# Side-chain replacements in a nanobody designed against RimM

The target was ribosome maturation factor RimM from Erysipelotrichia.

Target sequence: MTHQYLLIGYVVGPFSLDGTLKILSKTDFAEQRYHPGNSLILFDPKKERSTTVHVVNFRASGSFDFVKFAEINSPEDAIKFKRFEVRAKKDYSLLSDDSYFFDDLIGCEVINEAGEALGIVGVVEQFPAHITLRIKREKQKDFFVPFIQVFIRNVDIKQKIIEINVIEGML

Starting nanobody, numbered sequentially rather than by an antibody scheme: QVQLQESGGGLVQAGGSLRLSCAASGSTISKLDVGWYRQAPGKQREFVAISIIRTKLYAGSVKGRFTISRDNAKNTVYLQMNSLEPEDTAVYYCNVAKGLSEYWGQGTQVTVSA

Predicted complex (target, then binder):
Amino acid sequence: MTHQYLLIGYVVGPFSLDGTLKILSKTDFAEQRYHPGNSLILFDPKKERSTTVHVVNFRASGSFDFVKFAEINSPEDAIKFKRFEVRAKKDYSLLSDDSYFFDDLIGCEVINEAGEALGIVGVVEQFPAHITLRIKREKQKDFFVPFIQVFIRNVDIKQKIIEINVIEGML
Amino acid sequence: QVQLQESGGGLVQAGGSLRLSCAASGSTISKLDVGWYRQAPGKQREFVAISIIRTKLYAGSVKGRFTISRDNAKNTVYLQMNSLEPEDTAVYYCNVAKGLSEYWGQGTQVTVSA
């Protein structure tokens, strides 16, 4: 089978008597991935077997996603999936778009690929003809990041975080 | 190289709606950054809407009235403009960023009469 799936978590084990799974999160989009009614795959990497499940409800806490699936209704059912991968189909039509104002970028913390803080978005500029973020740093000169996916790895307005790809000469 | 052709502009009364289209050729744009900009006479070009990595950003003056969207099967970007105001009068440009290169259409005129 052509691999058209995303890894979004690892099943840690049962969480509650109703069969809710505790899942170590591997996605920045858990709310969209675990939207009620969504179809996901629990994949056993050792036996290379899949089980289709459907989300009933979802709650995030820390690094974990707690998900009730319609097919898993007891801790005994849930334990069978320990260490399985949680996979989502690569179908962007299932993702809801987040819409924000341009100014909502101001005040976001900018981090590198390792999660290290680099500065804060202070100004969002339209010169030259594309959007450019001006990143303010304590006791260092501002630097600039063009707002295009070559440099922008992730945007999370709700958490006030922007992850960038740092290149030589940028900082 | 990416070629972009905007269409759907025209004259409309205040309160009306228009849908702008931006057909792309030369490259698939479904996973690229896309956006709409506008330029009124005597003013600098300003952004209107941009779609990057599942996030849509809007200028404050158009949020709630304008919506950017894509049709991947047609390799086309849209701007739905509702509740148009005379201040929305401008040439509207489609923009695509591919790698470090950016591509622009030639623009389509939108004129909103009082």
């Amino acid at each position: 089978m052509t691999h058209q799936y995303l890894l979004i978590g690892y099943v840690v084990g049962p969480f509650s008597l109703d069969g809710t799974l505790k899942i170590l999160s591997k996605t920045d989009f858990a709310e969209q991935r675990y939207h009620p009614g969504n179809s996901l795959i629990l994949f056993d990497p050792k036996k290379e077997r899949s089980t289709t499940v459907h989300v009933v409800n979802f709650r995030a806490s820390g690094s974990f996603d707690f998900v009730k699936f319609a097919e898993i209704n007891s801790p005994e059912d849930a334990i069978k999936f320990k260490r399985f991968e949680v996979r989502a189909k690569k179908d962007y039509s299932l993702l809801s778009d987040d819409s924000y104002f341009f100014d909502d970028l101001i005040g976001c913390e900018v981090i590198n690929e390792a999660g290290e803080a680099l500065g804060i978005v202070g100004v969002v500029e339209q010169f030259p003809a594309h959007i450019t973020l001006r990143i303010k740093r304590e006791k260092q000169k501002d630097f600039f990041v063009p707002f295009i996916q070559v440099f922008i790895r992730n945007v999370d307005i709700k958490q006030k975080i922007i992850e960038i790809n740092v290149i030589e000469g940028m900082l | 190289q990416v070629q972009l052709q905007e269409s759907g502009g025209g004259l409309v009364q205040a309160g009306g709606s228009l849908r702008l289209s931006c057909a792309a050729s030369g490259s698939t744009i479904s996973k690229l950054d896309v956006g709409w900009y506008r330029q009124a006479p005597g003013k600098q070009r300003e952004f209107v809407a941009i779609s990057i990595i599942r996030t849509k950003l809007y200028a404050g003056s158009v949020k709630g009235r304008f919506t950017i969207s894509r049709d991947n099967a047609k390799n086309t970007v849209y701007l739905q403009m509702n509740s148009l105001e005379p201040e929305d009068t401008a040439v509207y440009y489609c923009n695509v960023a591919k790698g470090l290169s950016e591509y622009w259409g030639q623009g389509t005129q939108v004129t909103v009469s009082a």

All structures and binding effects described here were computed, and none is an experimental measurement.

## CDR2 and CDR1

The first mutant carried Tyr58→Gln in CDR2, and its predicted effect was negative. In the starting binder, Tyr58 had rested against target Ser99 while its backbone hydrogen-bonded to the backbones of target Tyr100 and Phe102. The glutamine version could not be placed reliably on the target. Glutamine has the same backbone groups, so the aromatic ring may have helped to position this segment. The starting design remained the incumbent.

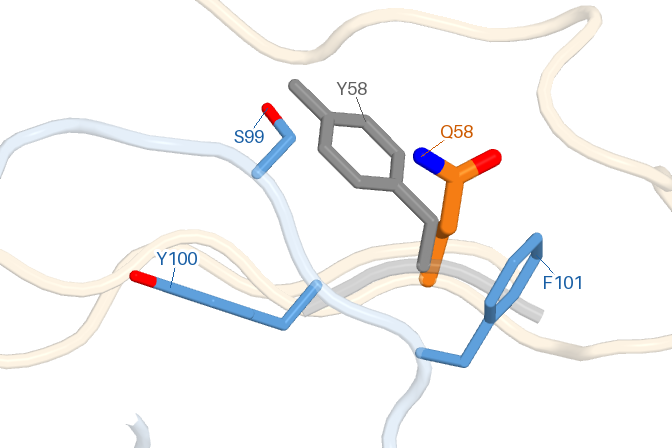
Tyr58→Gln is shown with the old side chain in gray, the new one in orange, and target Ser99, Tyr100 and Phe101 in blue. In every panel, a dashed line is a polar contact in that particular model; the discussion ignores those that don't recur across predictions.

Asp33→Trp in CDR1, combined with Ile53→Tyr and Leu57→Trp in CDR2, was predicted to be harmful and was dropped. Originally, binder Asp33 had hydrogen-bonded to target Gln149, Ile53 had touched target Gln149, Ile152 and Arg153, and Leu57 had sat among target Tyr100, Leu105 and Phe147. The mutant docked differently, with Trp33 on target His130 and Pro146, Tyr53 on target Glu31, Gln32 and His35, and Trp57 on target Pro146, Phe151 and Ile167. The original arrangement probably could not accommodate so much added bulk.

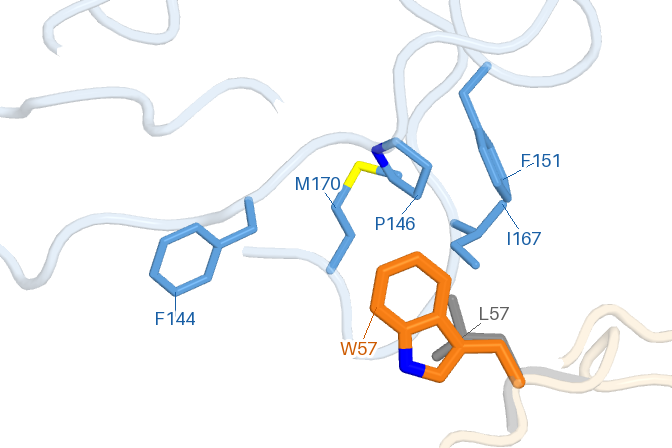
Leu57→Trp is shown near target Pro146, Phe151 and Ile167, with the old binder overlaid on the new pose.

For Lys56→Glu in CDR2, the predicted effect was strongly negative. Binder Lys56 had paired its backbone with those of target Asp98 and Tyr100 and leaned on target Ser99, whereas the mutant gave no trustworthy complex. A carboxylate near target Asp98 may have been repelled, which would make charge important even where the hydrogen bonds come from the backbone. Lysine stayed.

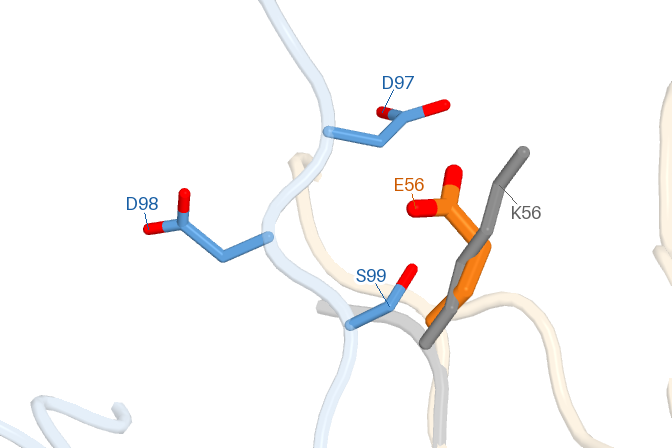
Lys56→Glu is overlaid on the earlier pose beside target Asp97, Asp98 and Ser99.

## CDR3 and the middle of CDR2

Glu102→Tyr in CDR3 was predicted to be helpful, and this mutant became the incumbent. The glutamate had only grazed target Ala129 and His130, while the tyrosine lay against target His130 and Ile148. Binder framework residue Arg45 also gained contact with target Pro128. An aromatic ring offers a broad surface to a histidine and an isoleucine, which probably suited this spot better than a charge that prefers water.

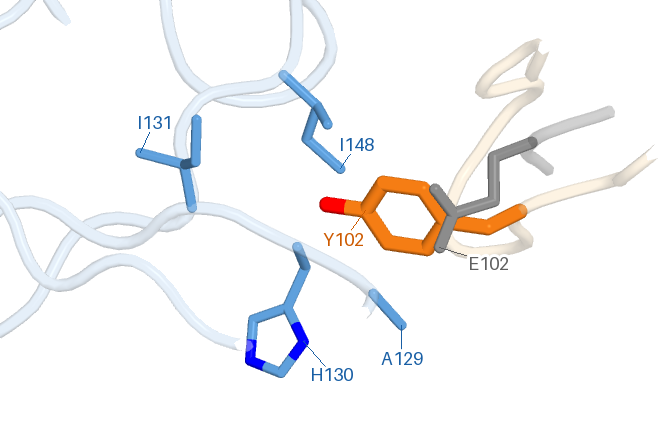
Glu102→Tyr appears with target Ala129, His130, Ile131 and Ile148.

Leu57→Phe in CDR2 had a strongly negative predicted effect and was not kept. The leucine had occupied the hydrophobic patch formed by target Tyr100, Leu105 and Phe147, and with phenylalanine no dependable placement emerged. Both side chains are nonpolar, so the rigid ring may have fitted poorly among the binder residues then surrounding it, though there were no new contacts to confirm this.

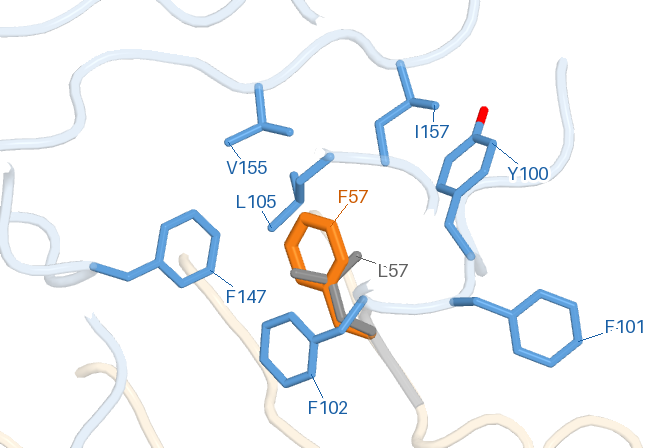
Leu57→Phe is superimposed on the earlier pose among target Tyr100, Phe102, Leu105 and Phe147.

The next mutant paired Thr55→Ala in CDR2 with Leu100→Ile in CDR3 and was predicted to be harmful. Binder Thr55 had contacted target Val155, but alanine merely brushed target Asp98. Binder Leu100 had covered target Val150 and Phe151, of which isoleucine reached only Phe151. Binder Leu57 also lost contact with target Tyr100. The shortened side chain or the shifted branch could each have thinned the packing, and neither was carried forward.

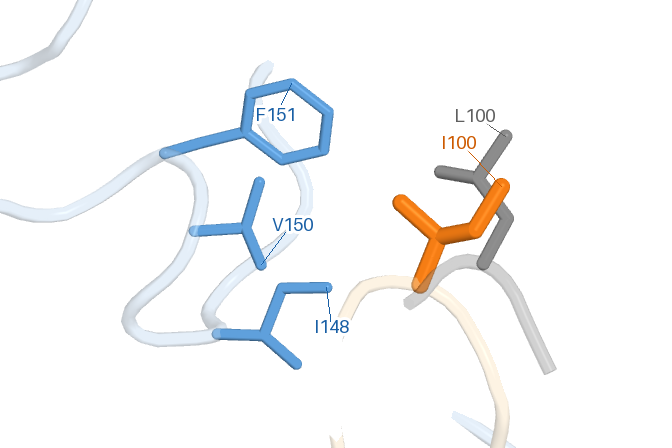
Leu100→Ile is drawn beside target Ile148, Val150 and Phe151.

Ile50→Leu and Leu57→Phe in CDR2, together with Ala97→Val in CDR3, had a positive predicted effect and gave the new incumbent. Binder Ile50 had made no consistent contact, but Leu50 reached target Phe102 and Phe147. Phe57 kept the leucine's partners, target Tyr100, Leu105 and Phe147, and added target Phe102. Val97 touched target Ile148, as alanine had. Elsewhere, binder Thr55 moved from target Val155 to Tyr100 and Ile53 picked up target Gln149, while Asp33 and Phe47 lost target Ile148 and Ile131, respectively.

Since Phe57 alone had been predicted to be very harmful, its effect evidently depended on its companions. Leu50 shared target partners with it and may have completed the packing around the ring, but a contribution from Val97 could not be excluded.

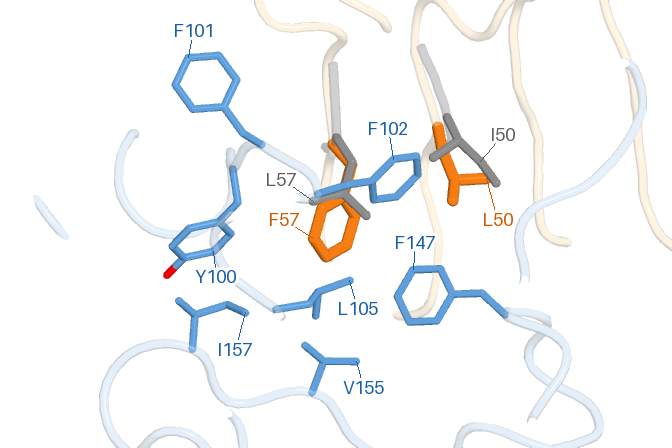
Leu57→Phe and Ile50→Leu are shown with target Tyr100, Phe102, Leu105 and Phe147.

## CDR1 and the CDR2 backbone pairing

Combining Asp33→Asn in CDR1 with Lys56→Asn and Tyr58→Phe in CDR2 was predicted to be very harmful, so the incumbent stood. Binder Asp33 had hydrogen-bonded to the side chain and backbone of target Gln149, while Lys56 and Tyr58 had paired with the target backbone along Asp98 to Tyr100. The mutant had no convincing docked position. These modest-looking replacements removed a negative charge, a positive charge and a hydroxyl, and their effects could not be separated.

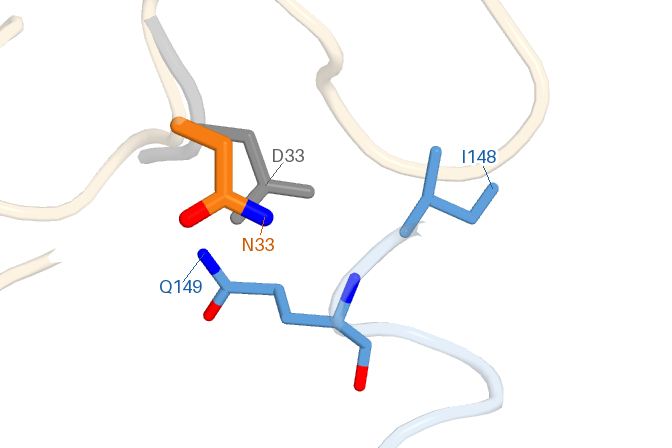
Asp33→Asn is overlaid on the earlier pose next to target Ile148 and Gln149.

With Leu32→Gln in CDR1 and Ile52→Asp and Tyr58→Ile in CDR2, the predicted effect was strongly negative. Binder Leu32 had scarcely reached target Gln149, Ile52 had pressed against target Phe147 and Ile148, and Tyr58 had lain along target Ser99 and Tyr100. No reliable complex was obtained, and the set was discarded. Burying aspartate against nonpolar side chains was one plausible cost, and losing the ring at position 58 was another.

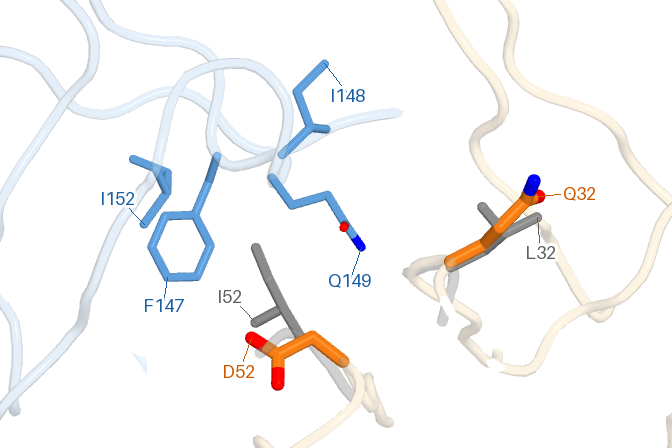
Ile52→Asp and Leu32→Gln are placed on the earlier pose near target Phe147, Ile148 and Gln149.

Tyr58→Gln in CDR2 was then tried on the current incumbent, where it was predicted to be very harmful. Gln58 made backbone hydrogen bonds to target Tyr100 and Phe102, but it packed against target Phe101 instead of Ser99, and binder Ile53 lost target Ile152 and Arg153. Backbone pairing alone therefore seemed insufficient. Tyrosine, favored over glutamine in both backgrounds, was retained.

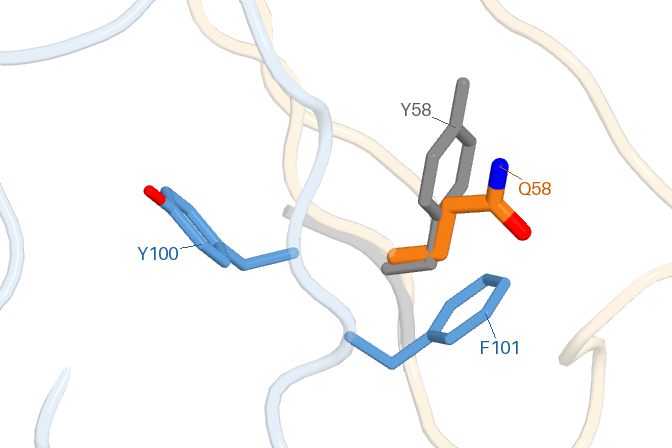
Tyr58→Gln appears beside target Tyr100 and Phe101, with the old binder overlaid on the new pose.

## Around the target's Phe147 to Arg153 segment

A mutant with Leu50→Tyr in CDR2 and Leu100→Ile and Tyr102→Asn in CDR3 had a strongly negative predicted effect. In the incumbent, Leu50 had met target Phe102 and Phe147, Leu100 target Val150 and Phe151, and Tyr102 target His130 and Ile148. The mutant could not be positioned with confidence and was set aside. Crowding at position 50 or reduced nonpolar surface in CDR3 might have been responsible.

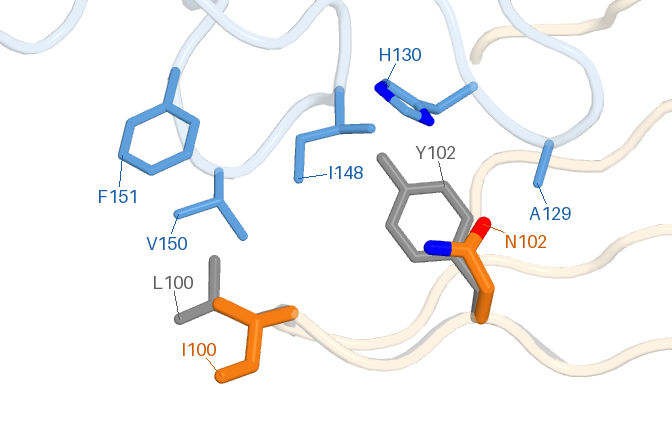
Leu100→Ile and Tyr102→Asn are superimposed on the earlier pose with target His130, Ile148, Val150 and Phe151.

Ile53→Leu and Thr55→Val, both in CDR2, were predicted to be helpful and entered the incumbent. Leu53 touched target Gln149, Ile152 and Arg153, and Val55 touched target Tyr100, just as their predecessors had, so the contacts did not explain the gain. Leucine may have fitted more comfortably, or exchanging threonine's hydroxyl for a methyl may have suited the target's aromatic ring.

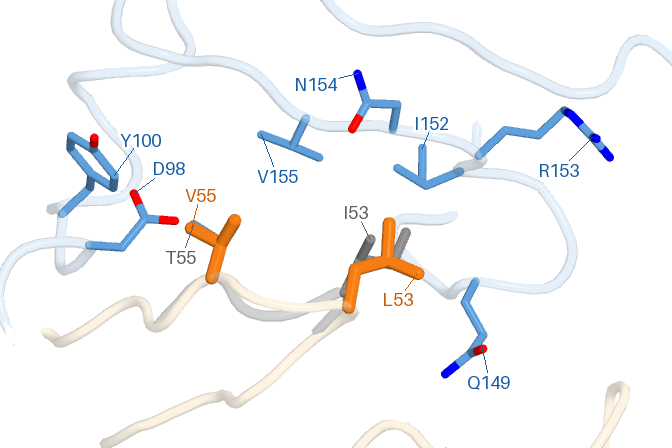
Ile53→Leu and Thr55→Val are shown near target Tyr100, Gln149, Ile152 and Arg153, with the old binder overlaid on the new pose.

The predicted effect of Lys31→Leu in CDR1 with Ile52→Thr in CDR2 was strongly negative, and neither was kept. Binder position 31 preserved its backbone hydrogen bond to target Gln149. However, Ile52 had packed against target Phe147, Ile148 and Gln149, whereas threonine only skimmed Phe147. The binder shifted, Asp33 and Arg45 lost their hydrogen bonds to the backbones of target Gln149 and Pro128, and Leu53 left target Gln149. This suggested that Ile52 helped seat the binder, although removing the lysine's charge could also have mattered.

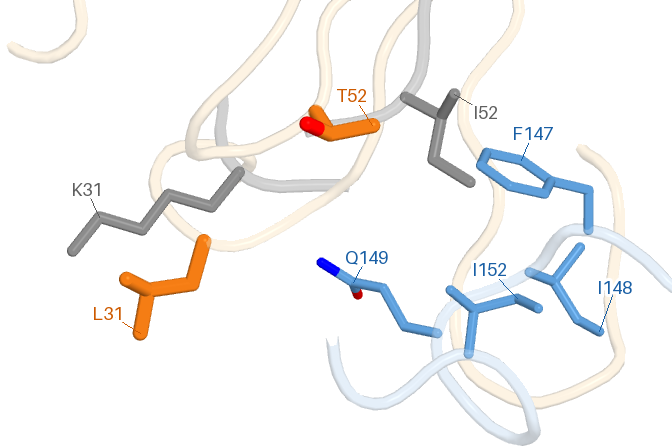
Ile52→Thr and Lys31→Leu are drawn with target Phe147, Ile148, Gln149 and Ile152.

## The end of CDR2 and the CDR3 loop

Phe57→His in CDR2 with Gly99→Ala in CDR3 was predicted to be very harmful. Binder Phe57 had by now been surrounded by target Tyr100, Phe101, Phe102, Leu105, Phe147 and Ile157, while Gly99 had lain just within reach of target Ile148 and Val150. The mutant yielded no credible complex and was dropped. Histidine may have been too polar for that pocket, or alanine may have restricted a turn in CDR3.

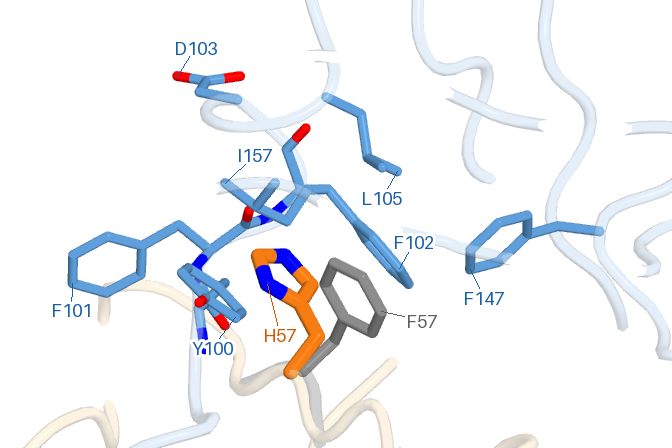
Phe57→His is overlaid on the earlier pose among target Tyr100, Phe102, Leu105, Phe147 and Ile157.

At the same binder positions, Phe57→Tyr with Gly99→Ser had a strongly negative predicted effect. Again the placement was too uncertain to read new contacts, and the incumbent stayed. Tyrosine would have brought a hydroxyl into the hydrophobic pocket, but both mutants also removed the glycine, so its loss remained an equally possible cause.

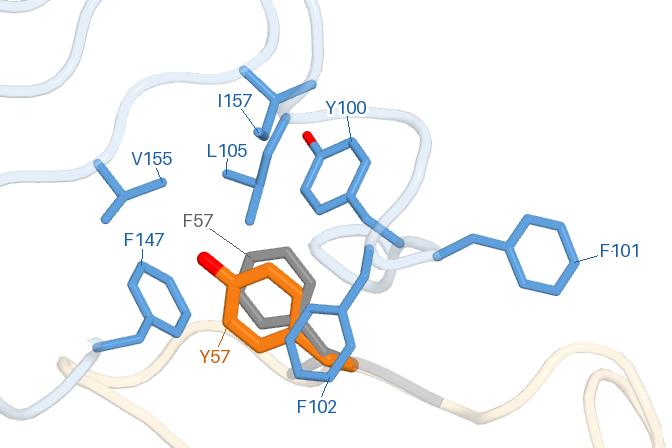
Phe57→Tyr is placed on the earlier pose with target Tyr100, Phe102, Leu105, Phe147 and Val155.

Asp33→Gln in CDR1, Phe57→Leu in CDR2 and Tyr102→Met in CDR3 were together predicted to be harmful and were not adopted. Gln33 hydrogen-bonded to the backbones of target Phe147 and Gln149 and touched target Ile148. Leu57 retained target Tyr100, Phe102 and Phe147 but lost Phe101, Leu105 and Ile157, while Met102 kept target His130 and lost Ile148. Binder Val55, Tyr58 and Lys63 gained interactions with target Val155, Phe102 and Tyr100, respectively, and Lys56 lost target Ser99. The new interactions apparently did not make up for the reduced aromatic packing.

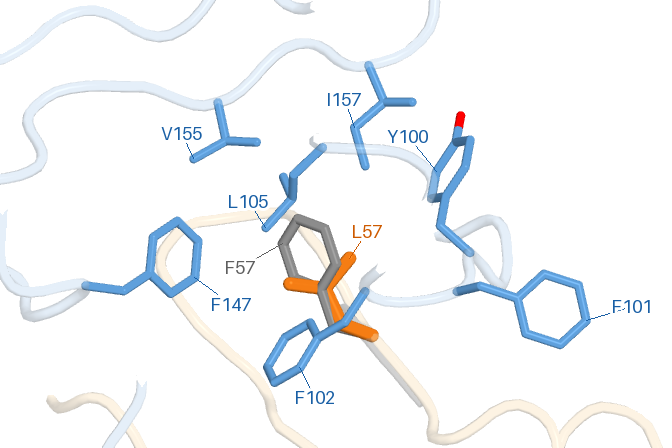
Phe57→Leu appears with target Tyr100, Phe101, Phe102, Leu105, Phe147 and Ile157.

For Tyr58→Arg and Ala59→Pro in CDR2 with Tyr102→Val in CDR3, the predicted effect was strongly negative. Binder Tyr58 had engaged target Ser99 and Tyr100, Ala59 had lightly touched target Phe101, and Tyr102 had covered target His130 and Ile148. No dependable complex emerged, leaving the incumbent in place. Proline might have distorted the adjacent backbone pairing, but losing either tyrosine could also have been costly.

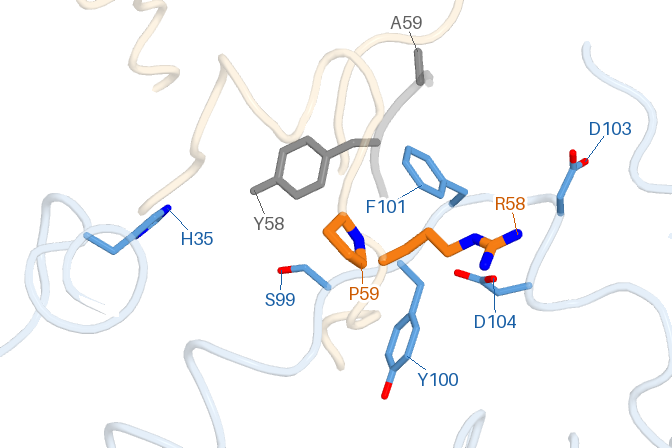
Tyr58→Arg and Ala59→Pro are superimposed on the earlier pose near target Ser99, Tyr100 and Phe101.

## The whole interface

The best design carried Ile50→Leu, Ile53→Leu, Thr55→Val, Leu57→Phe, Ala97→Val and Glu102→Tyr. Their combined predicted effect relative to the start was strongly positive, and the interface was modelled with confidence.

Final sequence: QVQLQESGGGLVQAGGSLRLSCAASGSTISKLDVGWYRQAPGKQREFVALSILRVKFYAGSVKGRFTISRDNAKNTVYLQMNSLEPEDTAVYYCNVVKGLSYYWGQGTQVTVSA

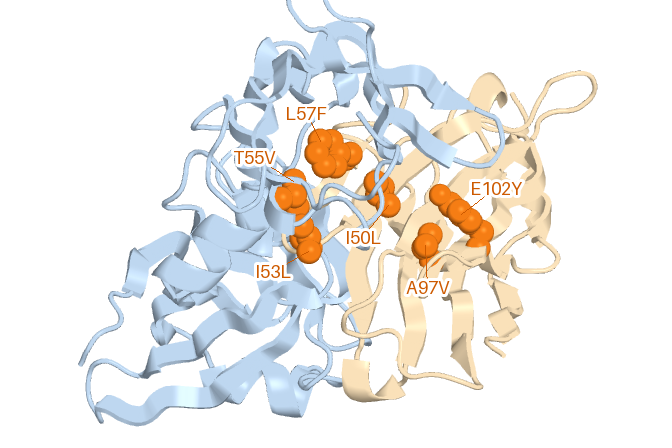
The final complex is shown with the target in pale blue, the binder in pale orange and the side chains that differ from the start as orange spheres.

The predictions favored a binder that covered the target's hydrophobic surface around Tyr100, Phe102, Leu105 and Phe147 with nonpolar CDR2 side chains. That meant Phe57, provided it came with Leu50 and CDR3's Val97, flanked by aliphatic residues at positions 52, 53 and 55. In CDR3, they favored Tyr102 against target His130 and Ile148, the only gain traced to a single replacement, and retained Leu100 against target Val150 and Phe151.

The preferred polar contacts came from binder Asp33 and the Lys31 backbone at target Gln149, and from binder Lys56 and Tyr58 pairing with the target's Asp98 to Tyr100 backbone. Framework residues added packing around target Pro128 and Ala129.

The clearest things to avoid in the binder were glutamate at 56, glutamine at 58 and phenylalanine at 57 without its companions. More tentatively, since these replacements came in groups, the predictions disfavored polar side chains at 52 or 57, loss of Gly99 or the ring at 102, and several bulky aromatics added at once.